Nanobody design against a Catenovulum DUF86 domain-containing protein

Target, the DUF86 domain-containing protein from Catenovulum: MTDGLKLYLNEVQSHIASNLTQLEELREDILNQNFRPRDYRATERLLQLSTEACIGLAKHLTKKIQKVAASDAYQAFKILAENNFITLEELAEWRKIIGMRNSLVHDYLNIDLQVLEQILINQKYLTLSDFTNKAIHILK

Starting nanobody, numbered sequentially along the chain: EVQLVESGGGLVQTGDSLRLSCAASGSIDDVSYMAWFRQAPGKQRELVARVINNGNTEYADFAKVRFTISRDTAKQTVYLQMSSLRPEDTAVYYCAVHWRLQQYWGQGTQVTVSS

All structures and outcomes here are computed predictions, and none has been tested at the bench.

Step 1 is N53S, which is predicted to make the nanobody about as good a binder as its parent, the starting design. In CDR2, Asn53 only grazes the target's Gln118 and Asn122, whereas the shorter serine hydrogen bonds to both. The new bonds bring no clear gain, and the edit is not kept.

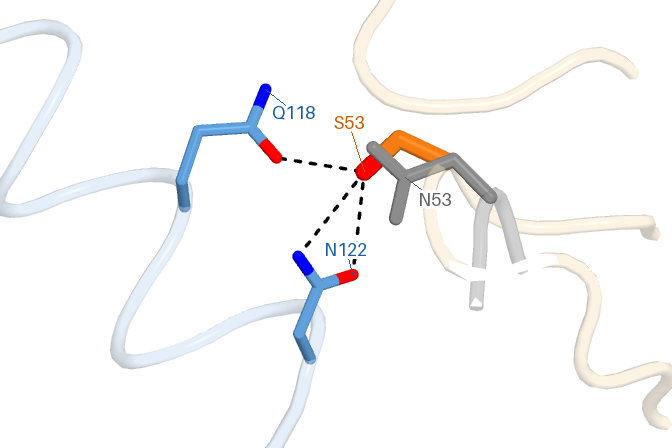
N53S beside target Gln118 and Asn122, with the old side chain gray, the new one orange and target residues blue. Throughout, dashed lines are the polar contacts of just the one model drawn; the text follows the consensus of the predictions, so the two can differ.

Step 2 tries R100S in CDR3, and the predicted verdict is destabilizing for binding. Arg100 only brushes target Gln114, yet the serine variant cannot be placed reliably on the target. So light a contact does not explain the loss. The parent stays.

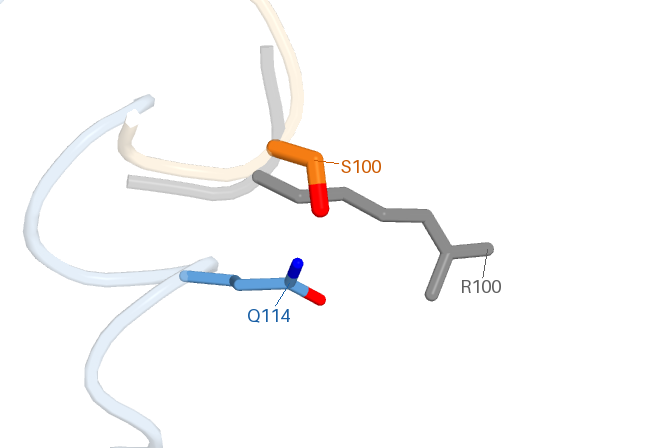
R100S with target Gln114.

In step 3, the L101Y variant's modelled interaction loses strength against the parent. Leu101 in CDR3 rests against the target's helical Leu113 and Glu117, and with tyrosine the binding position becomes uncertain. A compact aliphatic side chain may suit this surface better than a long ring with a polar tip. Leucine stays.

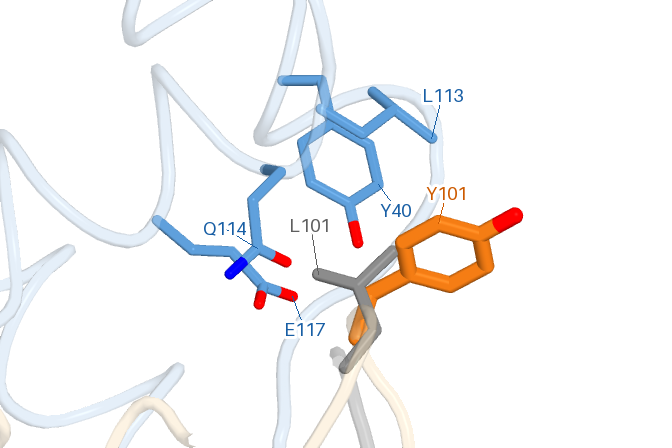
L101Y among target Tyr40, Leu113, Gln114 and Glu117.

If the binder acquires H98R, as in step 4, the complex is expected to be far more stable. His98 in CDR3 hydrogen bonds to target Glu117. Arginine makes a salt bridge there and also hydrogen bonds to Gln33 in a target loop, while binder Leu101 gains contact with target Gln114. Arginine's positive charge and longer reach probably let it tie the acidic helix residue and the loop together. This variant becomes the parent.

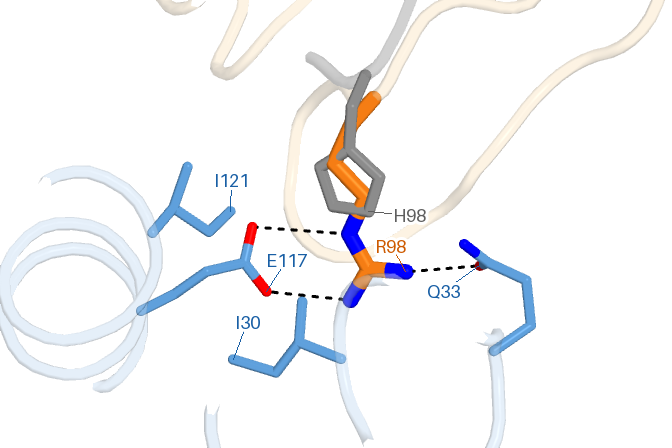
H98R among target Ile30, Gln33, Glu117 and Ile121.

Step 5 places N53Q, L101Y and Q103L in the parent, and predicted binding shifts very unfavorably. In this parent, Asn53 hydrogen bonds to target Asn122, Leu101 lies against target Leu113, Gln114 and Glu117, and Gln103 in CDR3 hydrogen bonds to target Gln33. The variant has no dependable docked arrangement. L101Y has already fared badly alone, but the blame cannot be divided here, and all three edits are dropped.

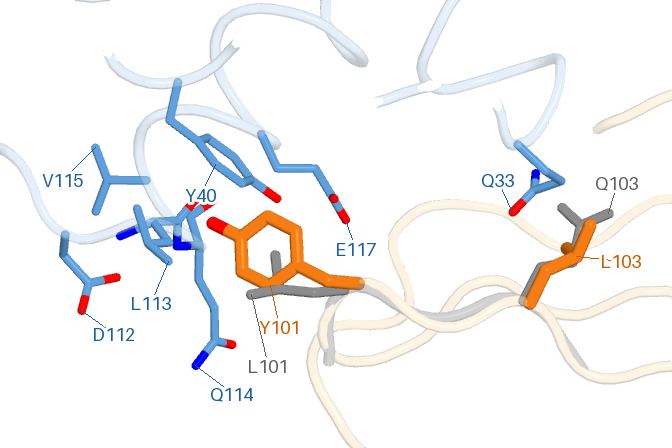
L101Y and Q103L laid onto the parent's pose, near target Gln33, Tyr40, Leu113, Gln114 and Glu117.

Relative to the parent, N54L in step 6 makes a far poorer predicted binder. Asn54 in CDR2 sits against target Asn122, and the leucine variant has no well-defined fit. A hydrophobic side chain may be a poor neighbor for the target's polar amide. Asparagine stays.

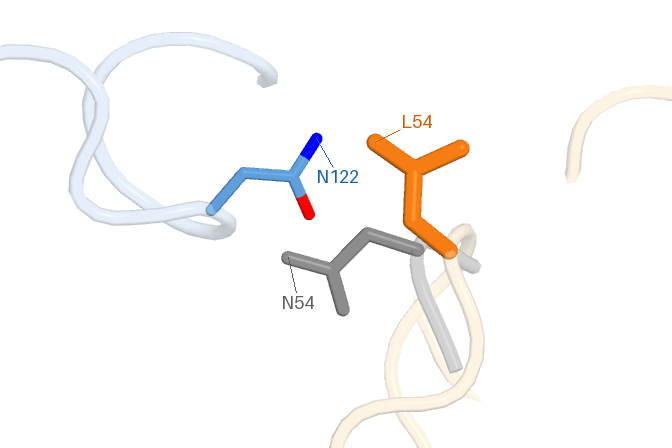
N54L laid onto the parent's pose, beside target Asn122.

Step 7 makes the edit I52L, which is computed to be strongly destabilizing for binding. Ile52 in CDR2 leans on target Ile121 and Asn122, and with leucine the nanobody's placement is unresolved. The swap preserves size and hydrophobicity and only moves a branch, so its effect may depend on how the surrounding loop sits in this parent. The edit is not kept.

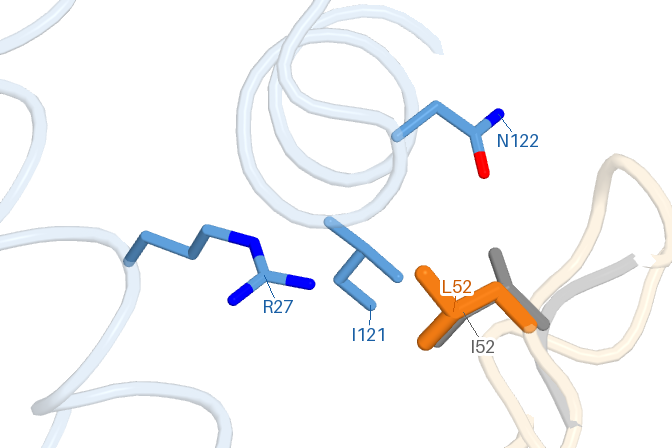
I52L laid onto the parent's pose, near target Arg27, Ile121 and Asn122.

The variant in step 8 carries N54Y, L101S and Q103Y, and its predicted interaction is much weaker than the parent's. Rings replace the amides that meet target Asn122 and Gln33, and serine removes most of the side chain covering target Leu113, Gln114 and Glu117. No trustworthy complex emerges, and no single edit can be held responsible. The parent stays.

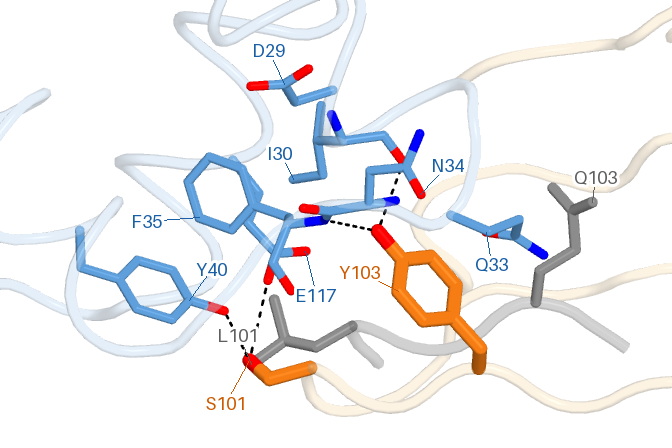
L101S and Q103Y near target Ile30, Gln33, Phe35, Tyr40 and Glu117.

With D30N in step 9, the complex is expected to be about as stable as before. Neither aspartate nor asparagine at this CDR1 position holds a lasting contact with the target, so the charge seems to matter little. Binder Ile52 loses touch with target Asn122 at no evident cost. The edit is not carried forward.

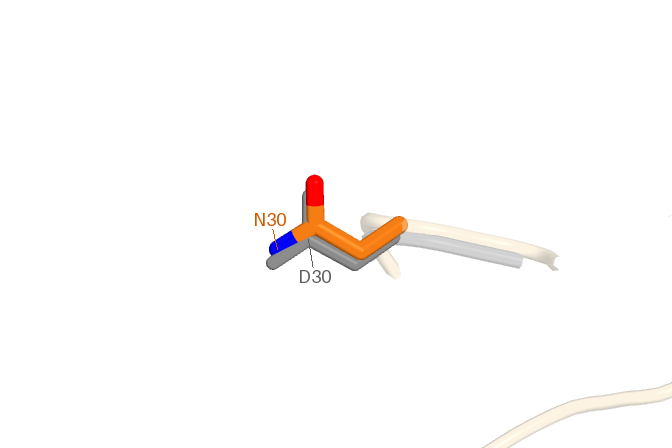
D30N, with no target residue close enough to be drawn.

Y33K, placed in the parent in step 10, shifts modelled binding sharply for the worse. Tyr33 in CDR1 lies against target Leu31 and Ile121 and hydrogen bonds to target Gln33. The lysine variant finds no convincing position. A flexible, charged chain is probably a poor substitute for a ring that covers hydrophobic residues while offering a hydroxyl at its edge. Tyrosine stays.

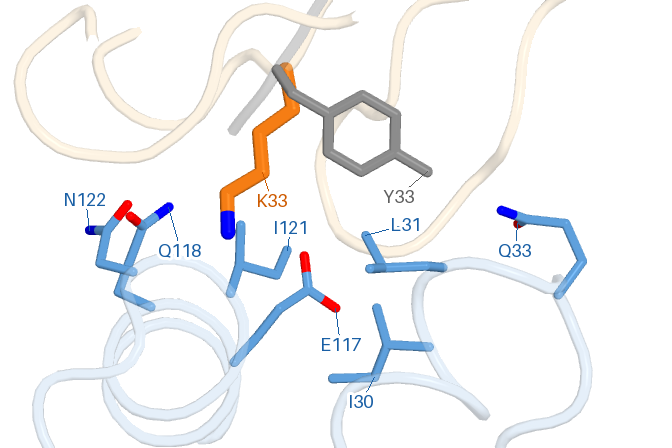
Y33K laid onto the parent's pose, near target Leu31, Gln33 and Ile121.

Step 11 is Q103M, which makes the nanobody a much poorer predicted binder than the parent. Methionine still touches target Gln33 but loses the hydrogen bond that glutamine makes to it. A new hydrogen bond from binder Tyr33 to the backbone of target Leu31 does not compensate. Since the two side chains are similar in size, the amide is probably what matters. Glutamine stays.

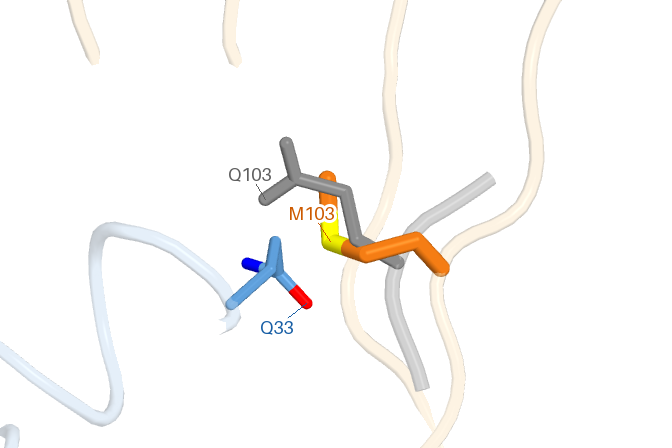
Q103M beside target Gln33.

Step 12 tries N53Y, and the computed verdict is strongly destabilizing for binding. Asn53 hydrogen bonds to target Asn122, while the tyrosine variant cannot be docked with any certainty. Given that serine was tolerated here in step 1, the ring may simply be too large. The parent stays.

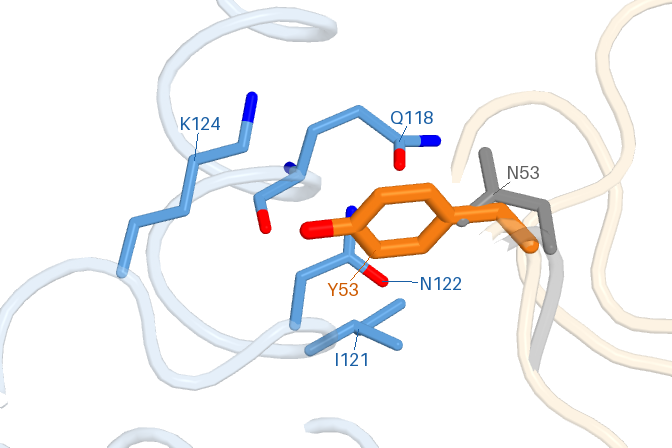
N53Y laid onto the parent's pose, near target Gln118, Ile121, Asn122 and Lys124.

In step 13, the variant with N53H, N54H and L101I loses a great deal of predicted strength against the parent. Histidine rings replace both asparagines facing target Asn122, and isoleucine reshapes the side chain lying on target Leu113, Gln114 and Glu117. The binding arrangement becomes uncertain. Crowding in CDR2 is plausible, but the effects cannot be separated, and none of the edits is kept.

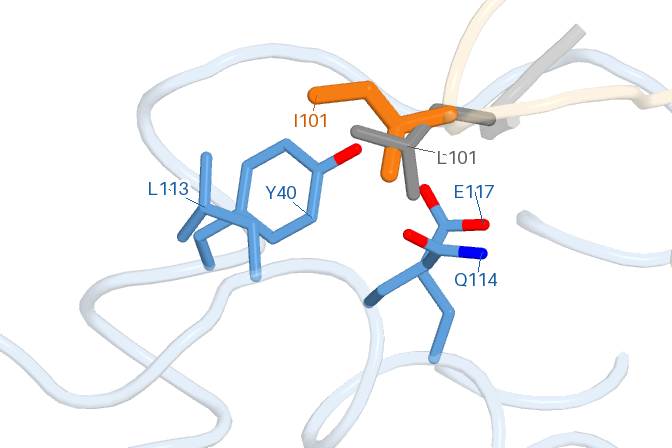
L101I among target Tyr40, Leu113, Gln114 and Glu117.

If the binder takes on E58R in step 14, the complex is expected to be far less stable. Glu58 in CDR2 forms a salt bridge with target Arg27, and the arginine variant has no reliable placement. Reversing the charge probably turns that attraction into repulsion. Glutamate stays.

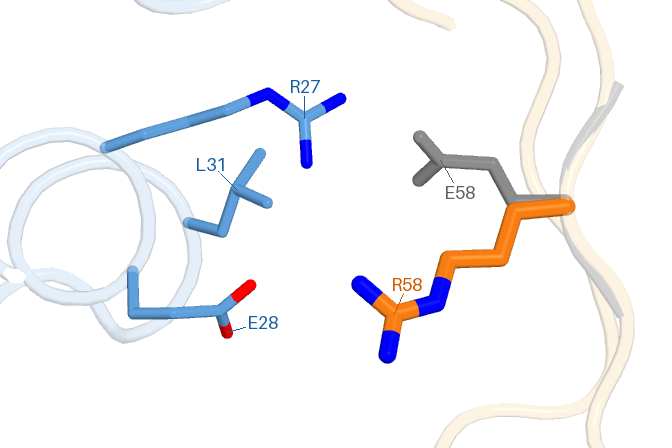
E58R laid onto the parent's pose, near target Arg27, Glu28 and Leu31.

Step 15 places D29F, I52L and N53S in the parent, and predicted binding shifts favorably. Position 29 in CDR1 has no persistent target contact before or after. Leu52 keeps isoleucine's contact with target Ile121 but not with Asn122. Ser53 hydrogen bonds to target Gln118 as well as Asn122, where asparagine bonded only to the latter.

I52L alone fared very badly, and N53S alone was neutral in the starting design. The smaller serine may let the loop accommodate leucine, or Phe29 may act indirectly, but no variant isolates the cause. All three edits pass into the new parent.

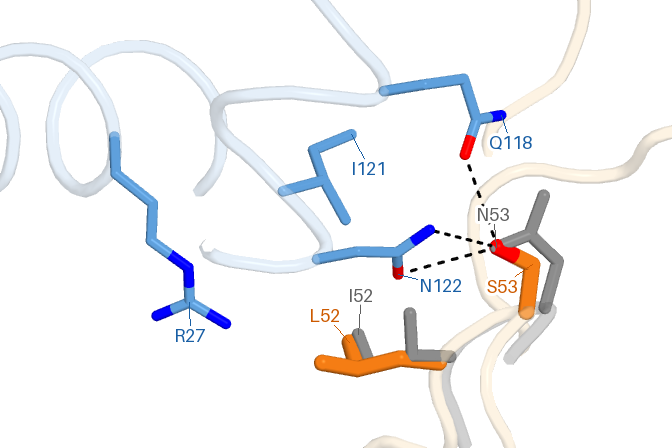
I52L and N53S near target Arg27, Gln118, Ile121 and Asn122.

Relative to this parent, R98Y in step 16 makes a far poorer predicted binder. Tyrosine lies against target Ile30, Glu117 and Ile121, but gives up arginine's salt bridge to Glu117 and hydrogen bond to Gln33. Elsewhere, the backbone of binder Asp30 gains a hydrogen bond to target Gln118, and binder Ser32 settles against target Glu117 and Ile121. Binder Tyr33 loses its bond to target Gln33, while Leu52 and Leu101 slip off target Ile121 and Gln114 respectively. Added packing apparently cannot replace the charge pair and polar links. Arginine stays.

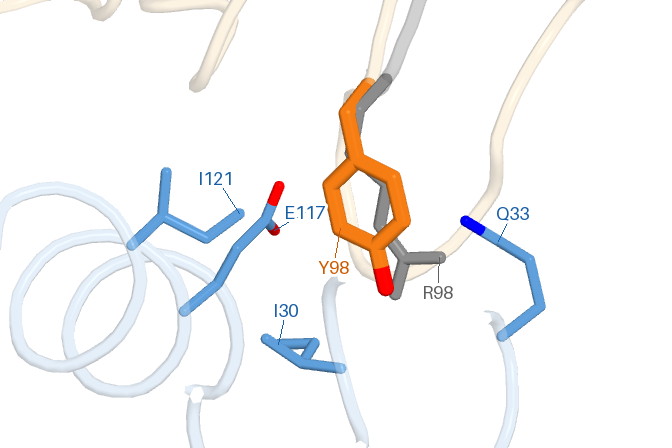
R98Y among target Ile30, Gln33, Glu117 and Ile121.

Step 17 revisits R100S, and the predicted verdict is neutral for binding. Both arginine and serine only skim target Gln114. The edit was harmful in step 2, so the intervening changes may have made the binder less dependent on this residue, though its contacts do not show how. The parent stays.

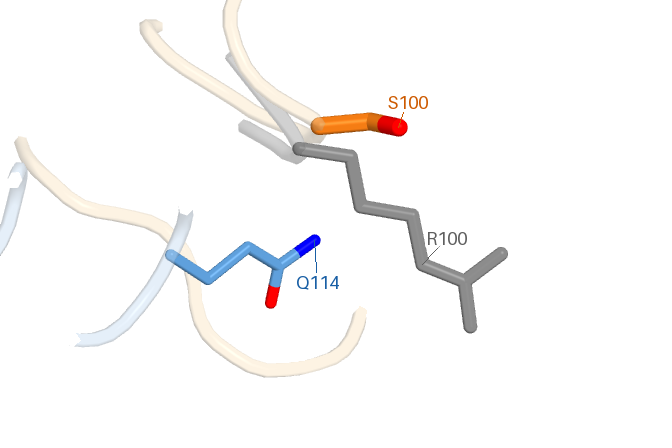
R100S next to target Gln114.

The best design overall is the step 15 variant, which carries D29F, I52L, N53S and H98R. Its interface is modelled with confidence, and it is predicted to bind far better than the starting design.

Final sequence: EVQLVESGGGLVQTGDSLRLSCAASGSIFDVSYMAWFRQAPGKQRELVARVLSNGNTEYADFAKVRFTISRDTAKQTVYLQMSSLRPEDTAVYYCAVRWRLQQYWGQGTQVTVSS

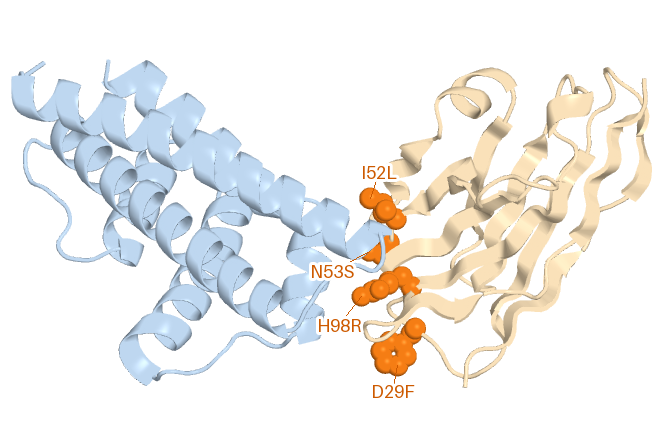
The whole final complex, with the target pale blue, the binder pale orange and the side chains that differ from the start as orange spheres.

The predictions favor a binder that complements the charges on this mostly helical site. The clearest gain comes from arginine at binder position 98, linking target Glu117 and Gln33, and position 58 needs its acidic side chain opposite target Arg27. Binder Tyr33 and an aliphatic residue at 52 cover the target's hydrophobic Leu31 and Ile121, while binder Leu101 lies along target Leu113, Gln114 and Glu117. Binder Arg50 also touches target Leu31, and Ser32 hydrogen bonds to target Glu117 and Gln118, but neither position is varied.

Around target Gln118 and Asn122, the predictions favor small polar side chains: serine or asparagine at binder position 53 and asparagine at 54. At 103 they favor glutamine, which can hydrogen bond to target Gln33. They disfavor tyrosine at 53, 98 or 101, lysine at 33, a positive charge at 58, and hydrophobic replacements for the amides at 54 and 103. Leucine at 52 is favored only in the company of Phe29 and Ser53, and the tolerance for serine at 100 also depends on the rest of the binder.